The target is a putative ModE-family transcriptional regulator from Methylobacterium.

Target sequence: MIDAAVSRRDACEALGPPAKRRCALGEDTSISLRIELGSDTLLGPGKAALLSGIRDTGSIAAAGRRMGMSYKRAWYLIDTLNKAFQEPLVSASKGGRRGGGAVLTGTGDAILDSYLRMERLASEAVAGELDLLASLMKVDS

Starting nanobody, numbered sequentially: QVQLVESGGALVQPGGSLRLSCAASGFSVSEGDARWYRQAPGKEREWVAGMGSFGGGTSYEDSVKGRFTISRDDARNTVYLQMNSLKPEDTAVYYCNVDGDEEYWGQGTQVTVSS

Modelled complex:
Amino acid sequence: MIDAAVSRRDACEALGPPAKRRCALGEDTSISLRIELGSDTLLGPGKAALLSGIRDTGSIAAAGRRMGMSYKRAWYLIDTLNKAFQEPLVSASKGGRRGGGAVLTGTGDAILDSYLRMERLASEAVAGELDLLASLMKVDS
Amino acid sequence: QVQLVESGGALVQPGGSLRLSCAASGFSVSEGDARWYRQAPGKEREWVAGMGSFGGGTSYEDSVKGRFTISRDDARNTVYLQMNSLKPEDTAVYYCNVDGDEEYWGQGTQVTVSS
Repeated sequence: MIDAAVSRRDACEALGPPAKRRCALGEDTSISLRIELGSDTLLGPGKAALLSGIRDTGSIAAAGRRMGMSYKRAWYLIDTLNKAFQEPLVSASKGGRRGGGAVLTGTGDAILDSYLRMERLASEAVAGELDLLASLMKVDS
Repeated sequence: QVQLVESGGALVQPGGSLRLSCAASGFSVSEGDARWYRQAPGKEREWVAGMGSFGGGTSYEDSVKGRFTISRDDARNTVYLQMNSLKPEDTAVYYCNVDGDEEYWGQGTQVTVSS
């Protein structure tokens, strides 16, 4: 019988299948970062994921599909972002093997990178508290 | 049944003009980004022109800018590529693409520019 005094970290890592949901440390506990920019603009996980998808795929349509978001809604969110900042975040792409889609502008890259950096830094800063909360969670069966 | 069908490809002399059509059935061309690609023999397919459906504008590959015009007629559910001042290097199979909730491709239409 594994003693309850054994470190939660050690017990979680020592259990058989490593992907088991019953290991509460780290897998299901995270923060969600939402940045309020003025009164009318929110930059959160959804818009960041959409920008990441455009950077990764070169396509608003493909980025939307990746998220389960309709083309019309994805386009609408991009249009909103392009109007909220001094420069557009997304523009039409050109050329090459992968042309004919969308690309992040320099401003779009900067904003996405900043968001991802903030998300990472915030998560690292509160990791101990997330571990505490995770250790106190009720486990569903 | 869903499909895109290109037409209008032909043999033309340098300096000539052609209008390519891309008719959609089973979905609306306004529900995605419309694009034209081309593929010359022995080369990779390259993007030529595009237009967004929702608030988007048109864009063009540098070598066709000012000579080609992409447009869309929602009533006929058709995308067009007007090609003017054609050059031998424009010789290719031209493909229509509409990319929205699903991505659709046509089968291509041959454009040959030769004297």

All structures and effects on binding described here were predicted, not measured.

## Trial 1: Ser53

Glycine in place of Ser53, in the binder's CDR2, was predicted to strengthen binding, and this design became the incumbent. Serine had hydrogen-bonded to target Tyr71, and glycine did so through its backbone. Neighbouring binder Phe54 gained packing against target Tyr71 and Lys72, suggesting that glycine let the loop settle closer.

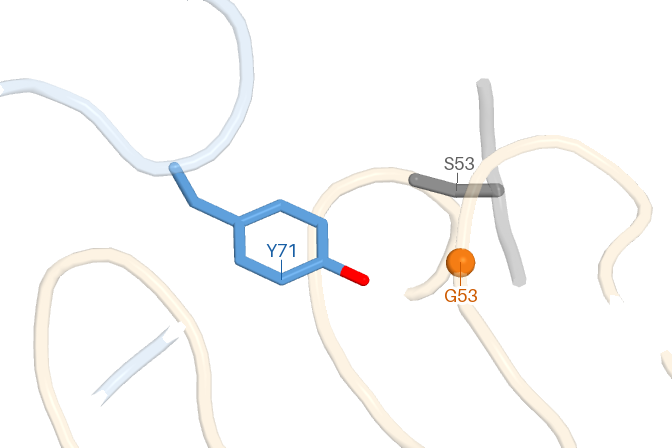
Glycine (orange) in place of Ser53 (gray), with target Tyr71 (blue). Here and below, any dashes link polar atoms that lie close in one sampled model; the text follows the consensus of the predictions, so the two can differ.

## Trial 2: Glu31

Leucine in place of Glu31, in CDR1, was predicted to be neutral and was not kept. Glutamate had only grazed target Tyr71 and Lys72, and leucine merely brushed Tyr71, apparently finding little to bury against.

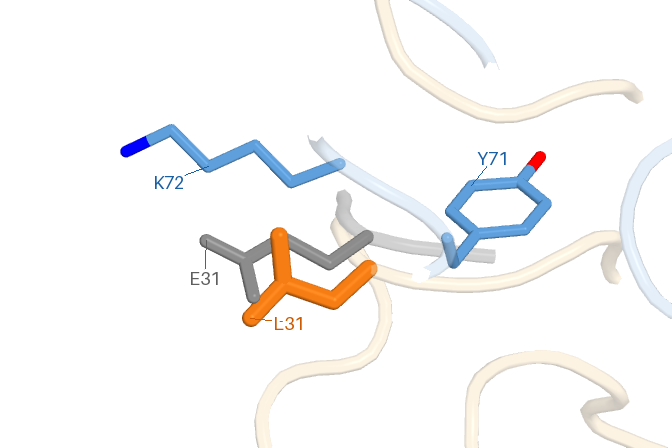
Leucine in place of Glu31, with target Tyr71 and Lys72.

## Trial 3: Ser59

Tyrosine in place of the binder's Ser59, in CDR2, scored level with the incumbent, so serine stayed. Packing shifted from target Lys94 to target Ala92 and Gly100. Binder Asp62 gained a salt bridge to that lysine, but contacts with target Arg98 and Ser70 disappeared, plausibly an even trade.

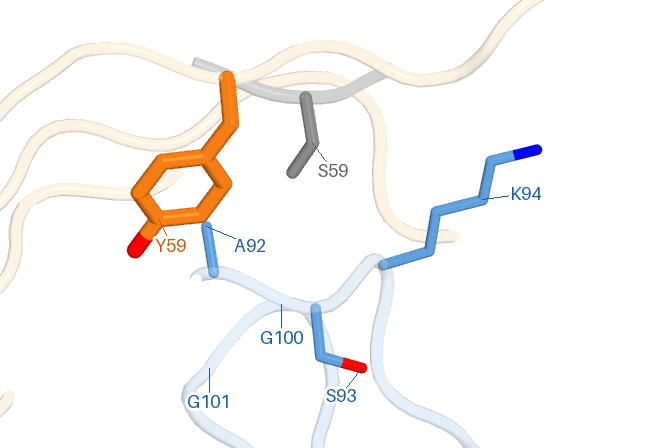
Tyrosine in place of binder Ser59, with target Ala92, Lys94 and Gly100.

## Trial 4: Gly53

With proline in place of Gly53, computed binding went down, and the incumbent stood. Proline packed against target Trp75, and the backbone hydrogen bond moved there from target Tyr71. Binder Phe54 also left that tyrosine, so the rigid ring may have reshaped the loop unfavourably.

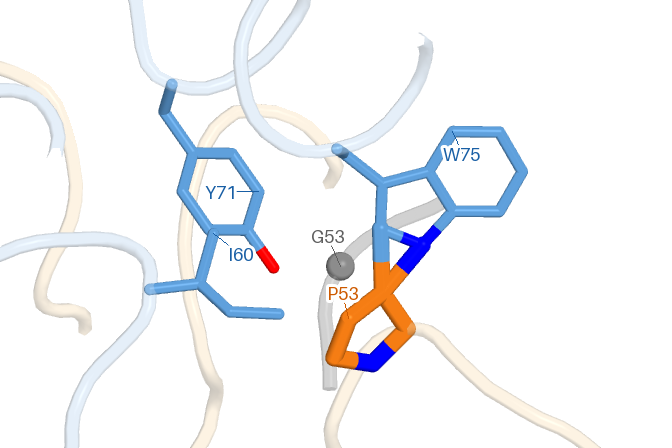
Proline in place of Gly53, the old binder overlaid on the new pose, with target Ile60, Tyr71 and Trp75.

## Trial 5: Glu31

Arginine in place of Glu31 left computed binding essentially unchanged and was set aside. It brought a positive charge near target Lys72, which glutamate had scarcely reached. Any repulsion was perhaps weak at this peripheral site, or offset by new contacts from binder Asp33 and Trp47.

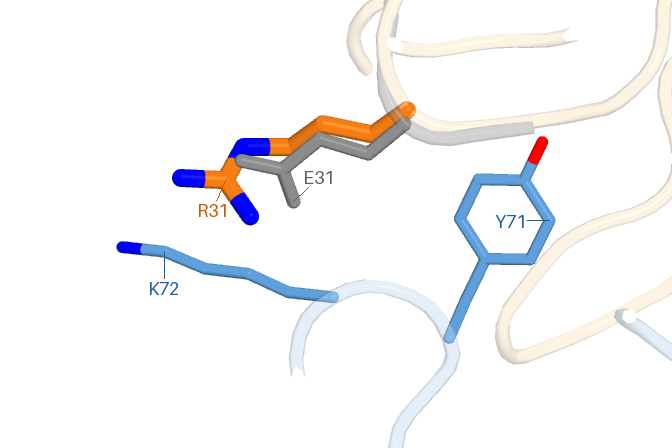
Arginine in place of Glu31, with target Tyr71 and Lys72.

## Trial 6: Glu31

Serine in place of Glu31 was expected neither to help nor to hurt, and glutamate remained. Serine only skimmed target Tyr71. With acidic, basic, hydrophobic and small polar residues scoring alike, this position seemed to contribute little.

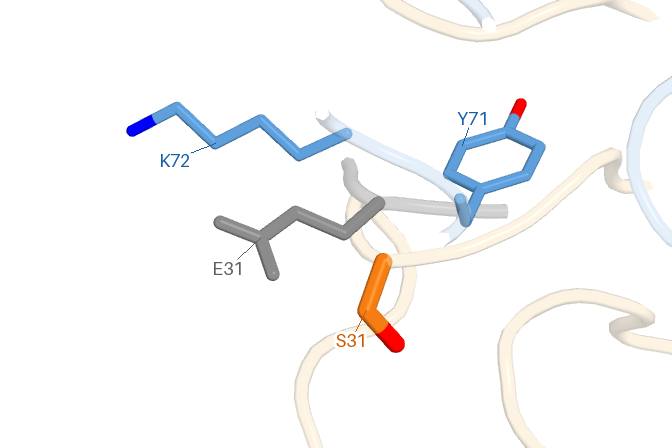
Serine in place of Glu31, with target Tyr71 and Lys72.

## Trial 7: Asp99

Tyrosine in place of Asp99, in CDR3, scored far below the incumbent and was discarded. Aspartate had rested against target Ala61 and formed a salt bridge with target Arg65. Losing that charge pair was a plausible cause, but the variant could not be placed reliably enough to read its contacts.

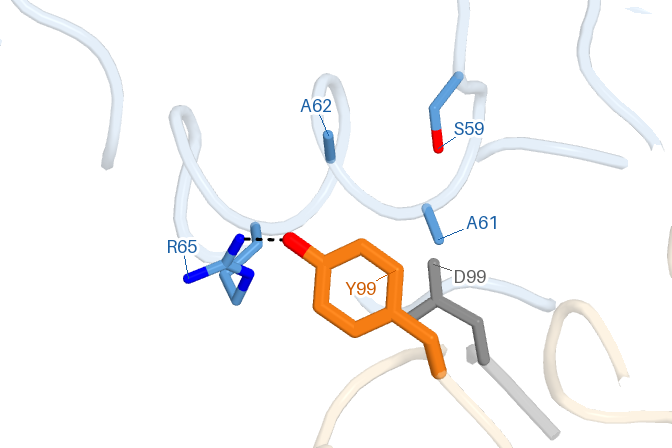
Tyrosine in place of Asp99, with target Ser59, Ala61, Ala62 and Arg65.

## Trial 8: Gly100

Glutamate in place of the binder's Gly100, in CDR3, was predicted to be strongly deleterious and was dropped. The glycine backbone had hydrogen-bonded to target Arg65. Although an acid might seem suited to that arginine, there may have been no room for it; the new pose was too uncertain to tell.

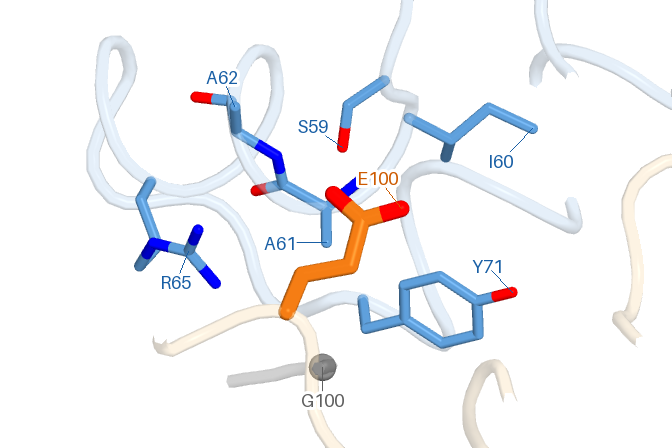
Glutamate in place of binder Gly100, overlaid on the earlier pose, with target Ala61, Arg65 and Tyr71.

## Trial 9: Phe54

Tyrosine in place of Phe54, in CDR2, scored about the same as the incumbent, which was retained. Both rings lay against target Tyr71, Lys72 and Trp75, suggesting that the ring did the work and the hydroxyl added little.

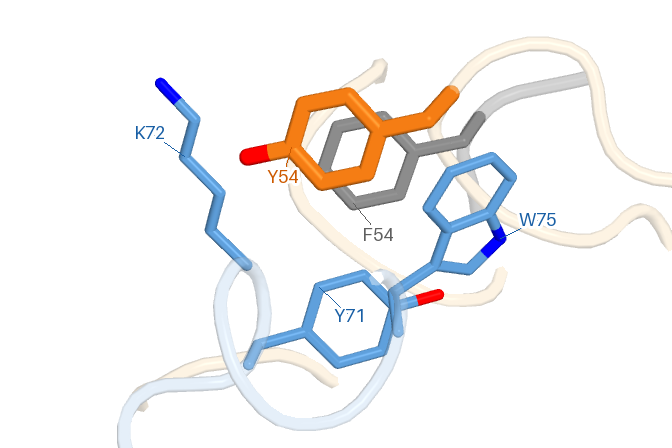
Tyrosine in place of Phe54, with target Tyr71, Lys72 and Trp75.

## Trial 10: Gly52

Phenylalanine in place of Gly52, in CDR2, was predicted to be beneficial and joined Gly53 in the incumbent. Glycine had hardly reached target Tyr71, whereas the ring packed against target Ile60, Ser91, Ala92, Gly101 and Ala102. Covering this largely nonpolar patch probably explained the gain, although binder Glu44 also picked up a salt bridge to target Arg97.

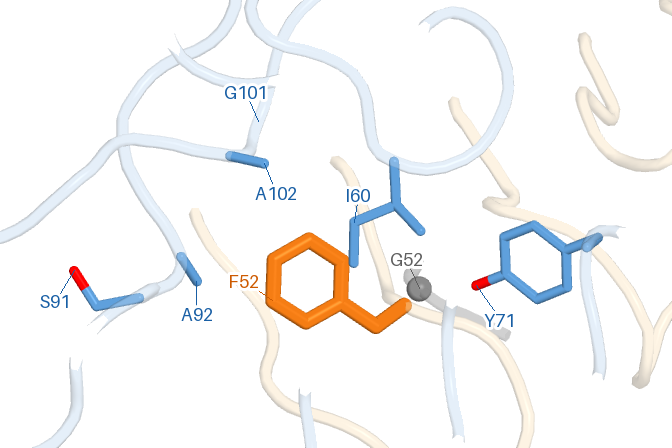
Phenylalanine in place of Gly52, with target Ile60, Ser91, Ala92, Gly101 and Ala102.

## Trial 11: Arg35

Threonine in place of Arg35, in CDR1, was predicted to weaken binding, so arginine stayed. Arginine had lain against target Gly99 and hydrogen-bonded to the backbone of target Gly100. Threonine made no consistent contact, presumably being too short to reach this glycine-rich loop.

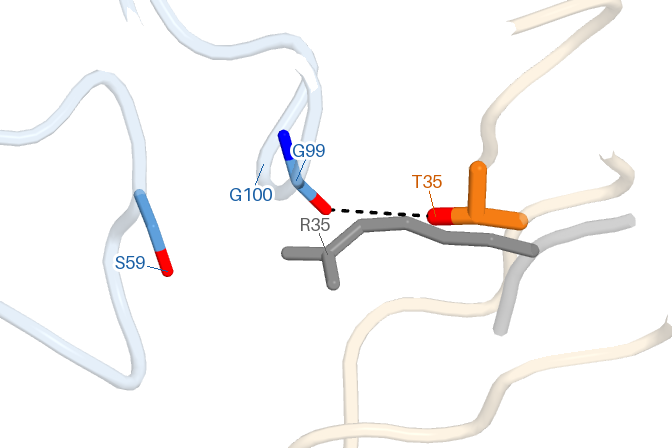
Threonine in place of Arg35, with target Ser59, Gly99 and Gly100.

## Trial 12: Asp33

With serine in place of Asp33, in CDR1, computed binding fell sharply, and the incumbent held. Serine preserved a hydrogen bond to target Tyr71 but lost aspartate's packing against it. The binder's framework residues Glu44 and Trp47 also lost contacts with target Arg97 and Gly96, respectively. Aspartate's shape or charge seemed to matter beyond the hydrogen bond.

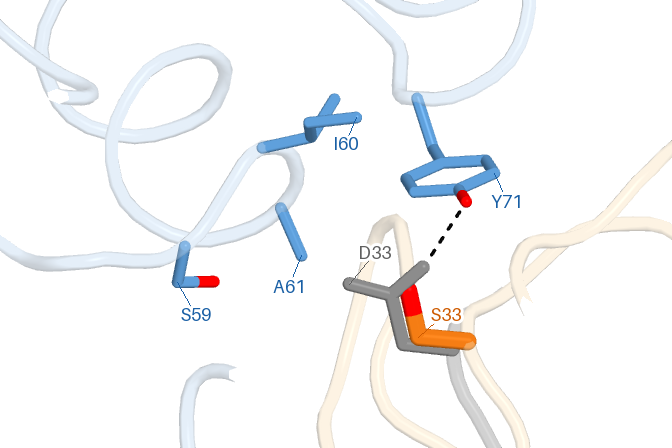
Serine in place of Asp33, with target Ser59, Ile60, Ala61 and Tyr71.

## Trial 13: Asp99

Tyrosine in place of Asp99, now with binder Phe52 present, was expected to hurt and was not adopted. This time the ring packed against target Ser59, Ala61, Ala62 and Arg65 and hydrogen-bonded to the arginine. The broader contact apparently could not repay the lost salt bridge.

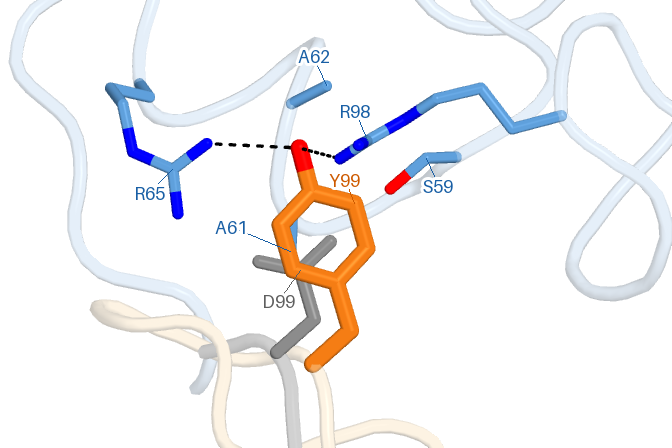
Tyrosine in place of Asp99, with target Ser59, Ala61, Ala62, Arg65 and Arg98.

## Trial 14: Phe52

Leucine in place of Phe52 scored above the incumbent and was carried forward. It kept the contacts with target Ala92 and Ala102, gave up target Ile60, Ser91 and Gly101, and reached target Trp75. The branched side chain may have fitted between the alanines and the tryptophan better than a flat ring.

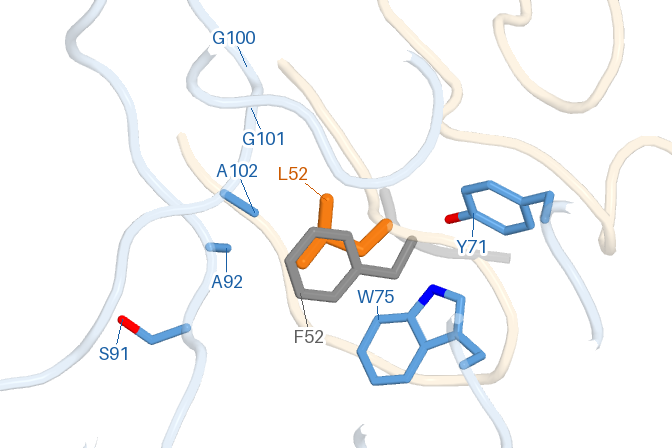
Leucine in place of Phe52, with target Trp75, Ser91, Ala92 and Ala102.

## Trial 15: Gly53

Leucine in place of Gly53 was predicted to weaken binding greatly and was rejected. Packing against target Tyr71 replaced the backbone hydrogen bond, while binder Phe54 lost that tyrosine and binder Leu52 lost target Ala102. The added bulk probably pushed its neighbours off their sites.

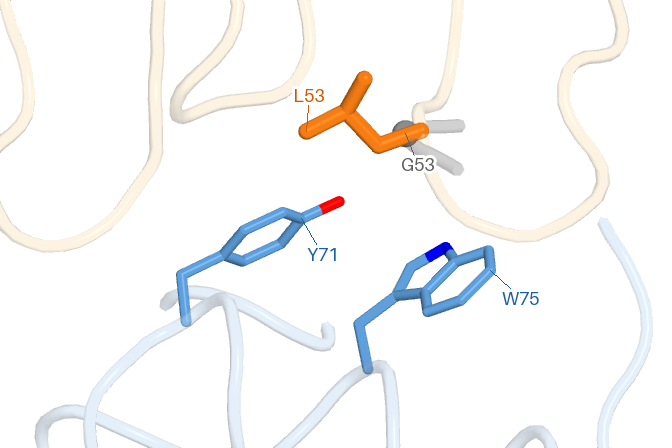
Leucine in place of Gly53, with target Tyr71 and Trp75.

## Trial 16: Gly53

Serine in place of Gly53, restoring the starting residue, scored below the incumbent, so glycine remained. Serine likewise traded the backbone hydrogen bond for packing against target Tyr71, and binder Leu52 left target Ala102. A new salt bridge from binder Glu31 to target Lys72 did not compensate. Even a small side chain seemed to disturb the loop.

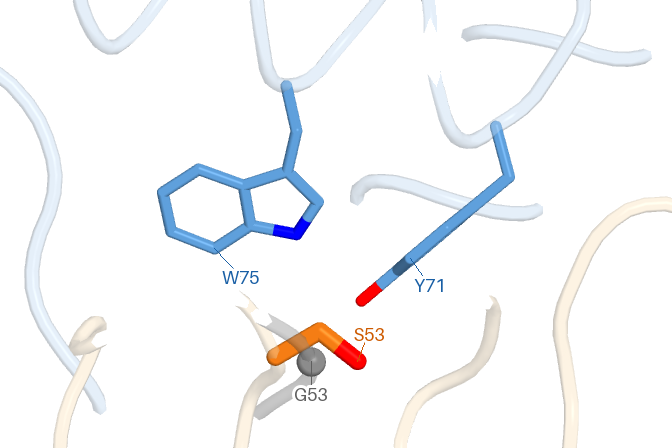
Serine in place of Gly53, with target Tyr71 and Trp75.

## Trial 17: Gly100

Aspartate in place of the binder's Gly100 sent computed binding steeply down and was not kept. The backbone hydrogen bond to target Arg65 vanished, and aspartate found no lasting partner. This position may need glycine's size or flexibility, though only acidic replacements were tried, so charge could also have been responsible.

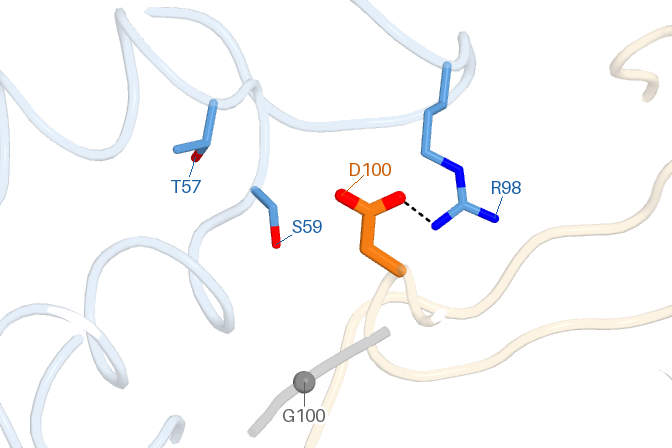
Aspartate in place of binder Gly100, the old binder overlaid on the new pose, with target Thr57, Ser59 and Arg98.

## The final design

The best design came from trial 14 and carried leucine in place of Gly52 and glycine in place of Ser53. It scored far above the start, with moderate confidence in its predicted interface.

Final sequence: QVQLVESGGALVQPGGSLRLSCAASGFSVSEGDARWYRQAPGKEREWVAGMLGFGGGTSYEDSVKGRFTISRDDARNTVYLQMNSLKPEDTAVYYCNVDGDEEYWGQGTQVTVSS

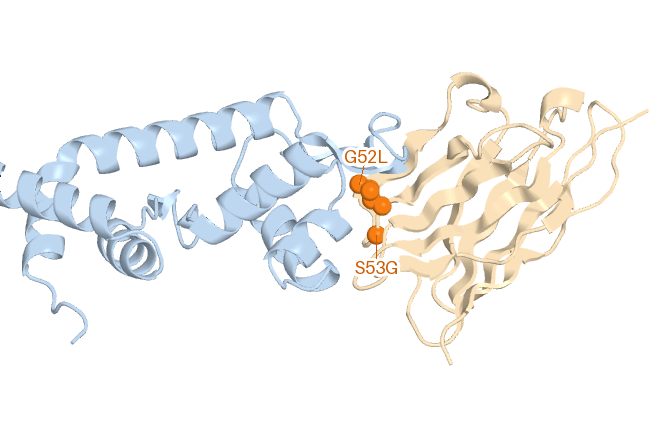
The final complex, with the target pale blue, the binder pale orange and the substitutions at positions 52 and 53 as orange spheres.

## What the target wants

In the binder's CDR2, the predictions favoured a hydrophobic residue at 52, leucine over phenylalanine, with leucine lying against target Trp75, Ala92 and Ala102. They preferred glycine at 53, its backbone bonded to target Tyr71, and accepted either phenylalanine or tyrosine at 54 across target Tyr71, Lys72 and Trp75.

Around that patch, they favoured keeping the binder's polar contacts: Asp33 against target Tyr71, the long Arg35 reaching the target's glycine-rich loop, and Asp99 and Gly100 engaging target Arg65 by charge and backbone, respectively. Binder positions 31 and 59 tolerated the substitutions tried without gaining from them.

The predictions argued against any side chain tested at 53, the shorter residues tried at 33 and 35, an acid at 100, and trading the salt bridge at 99 for aromatic packing.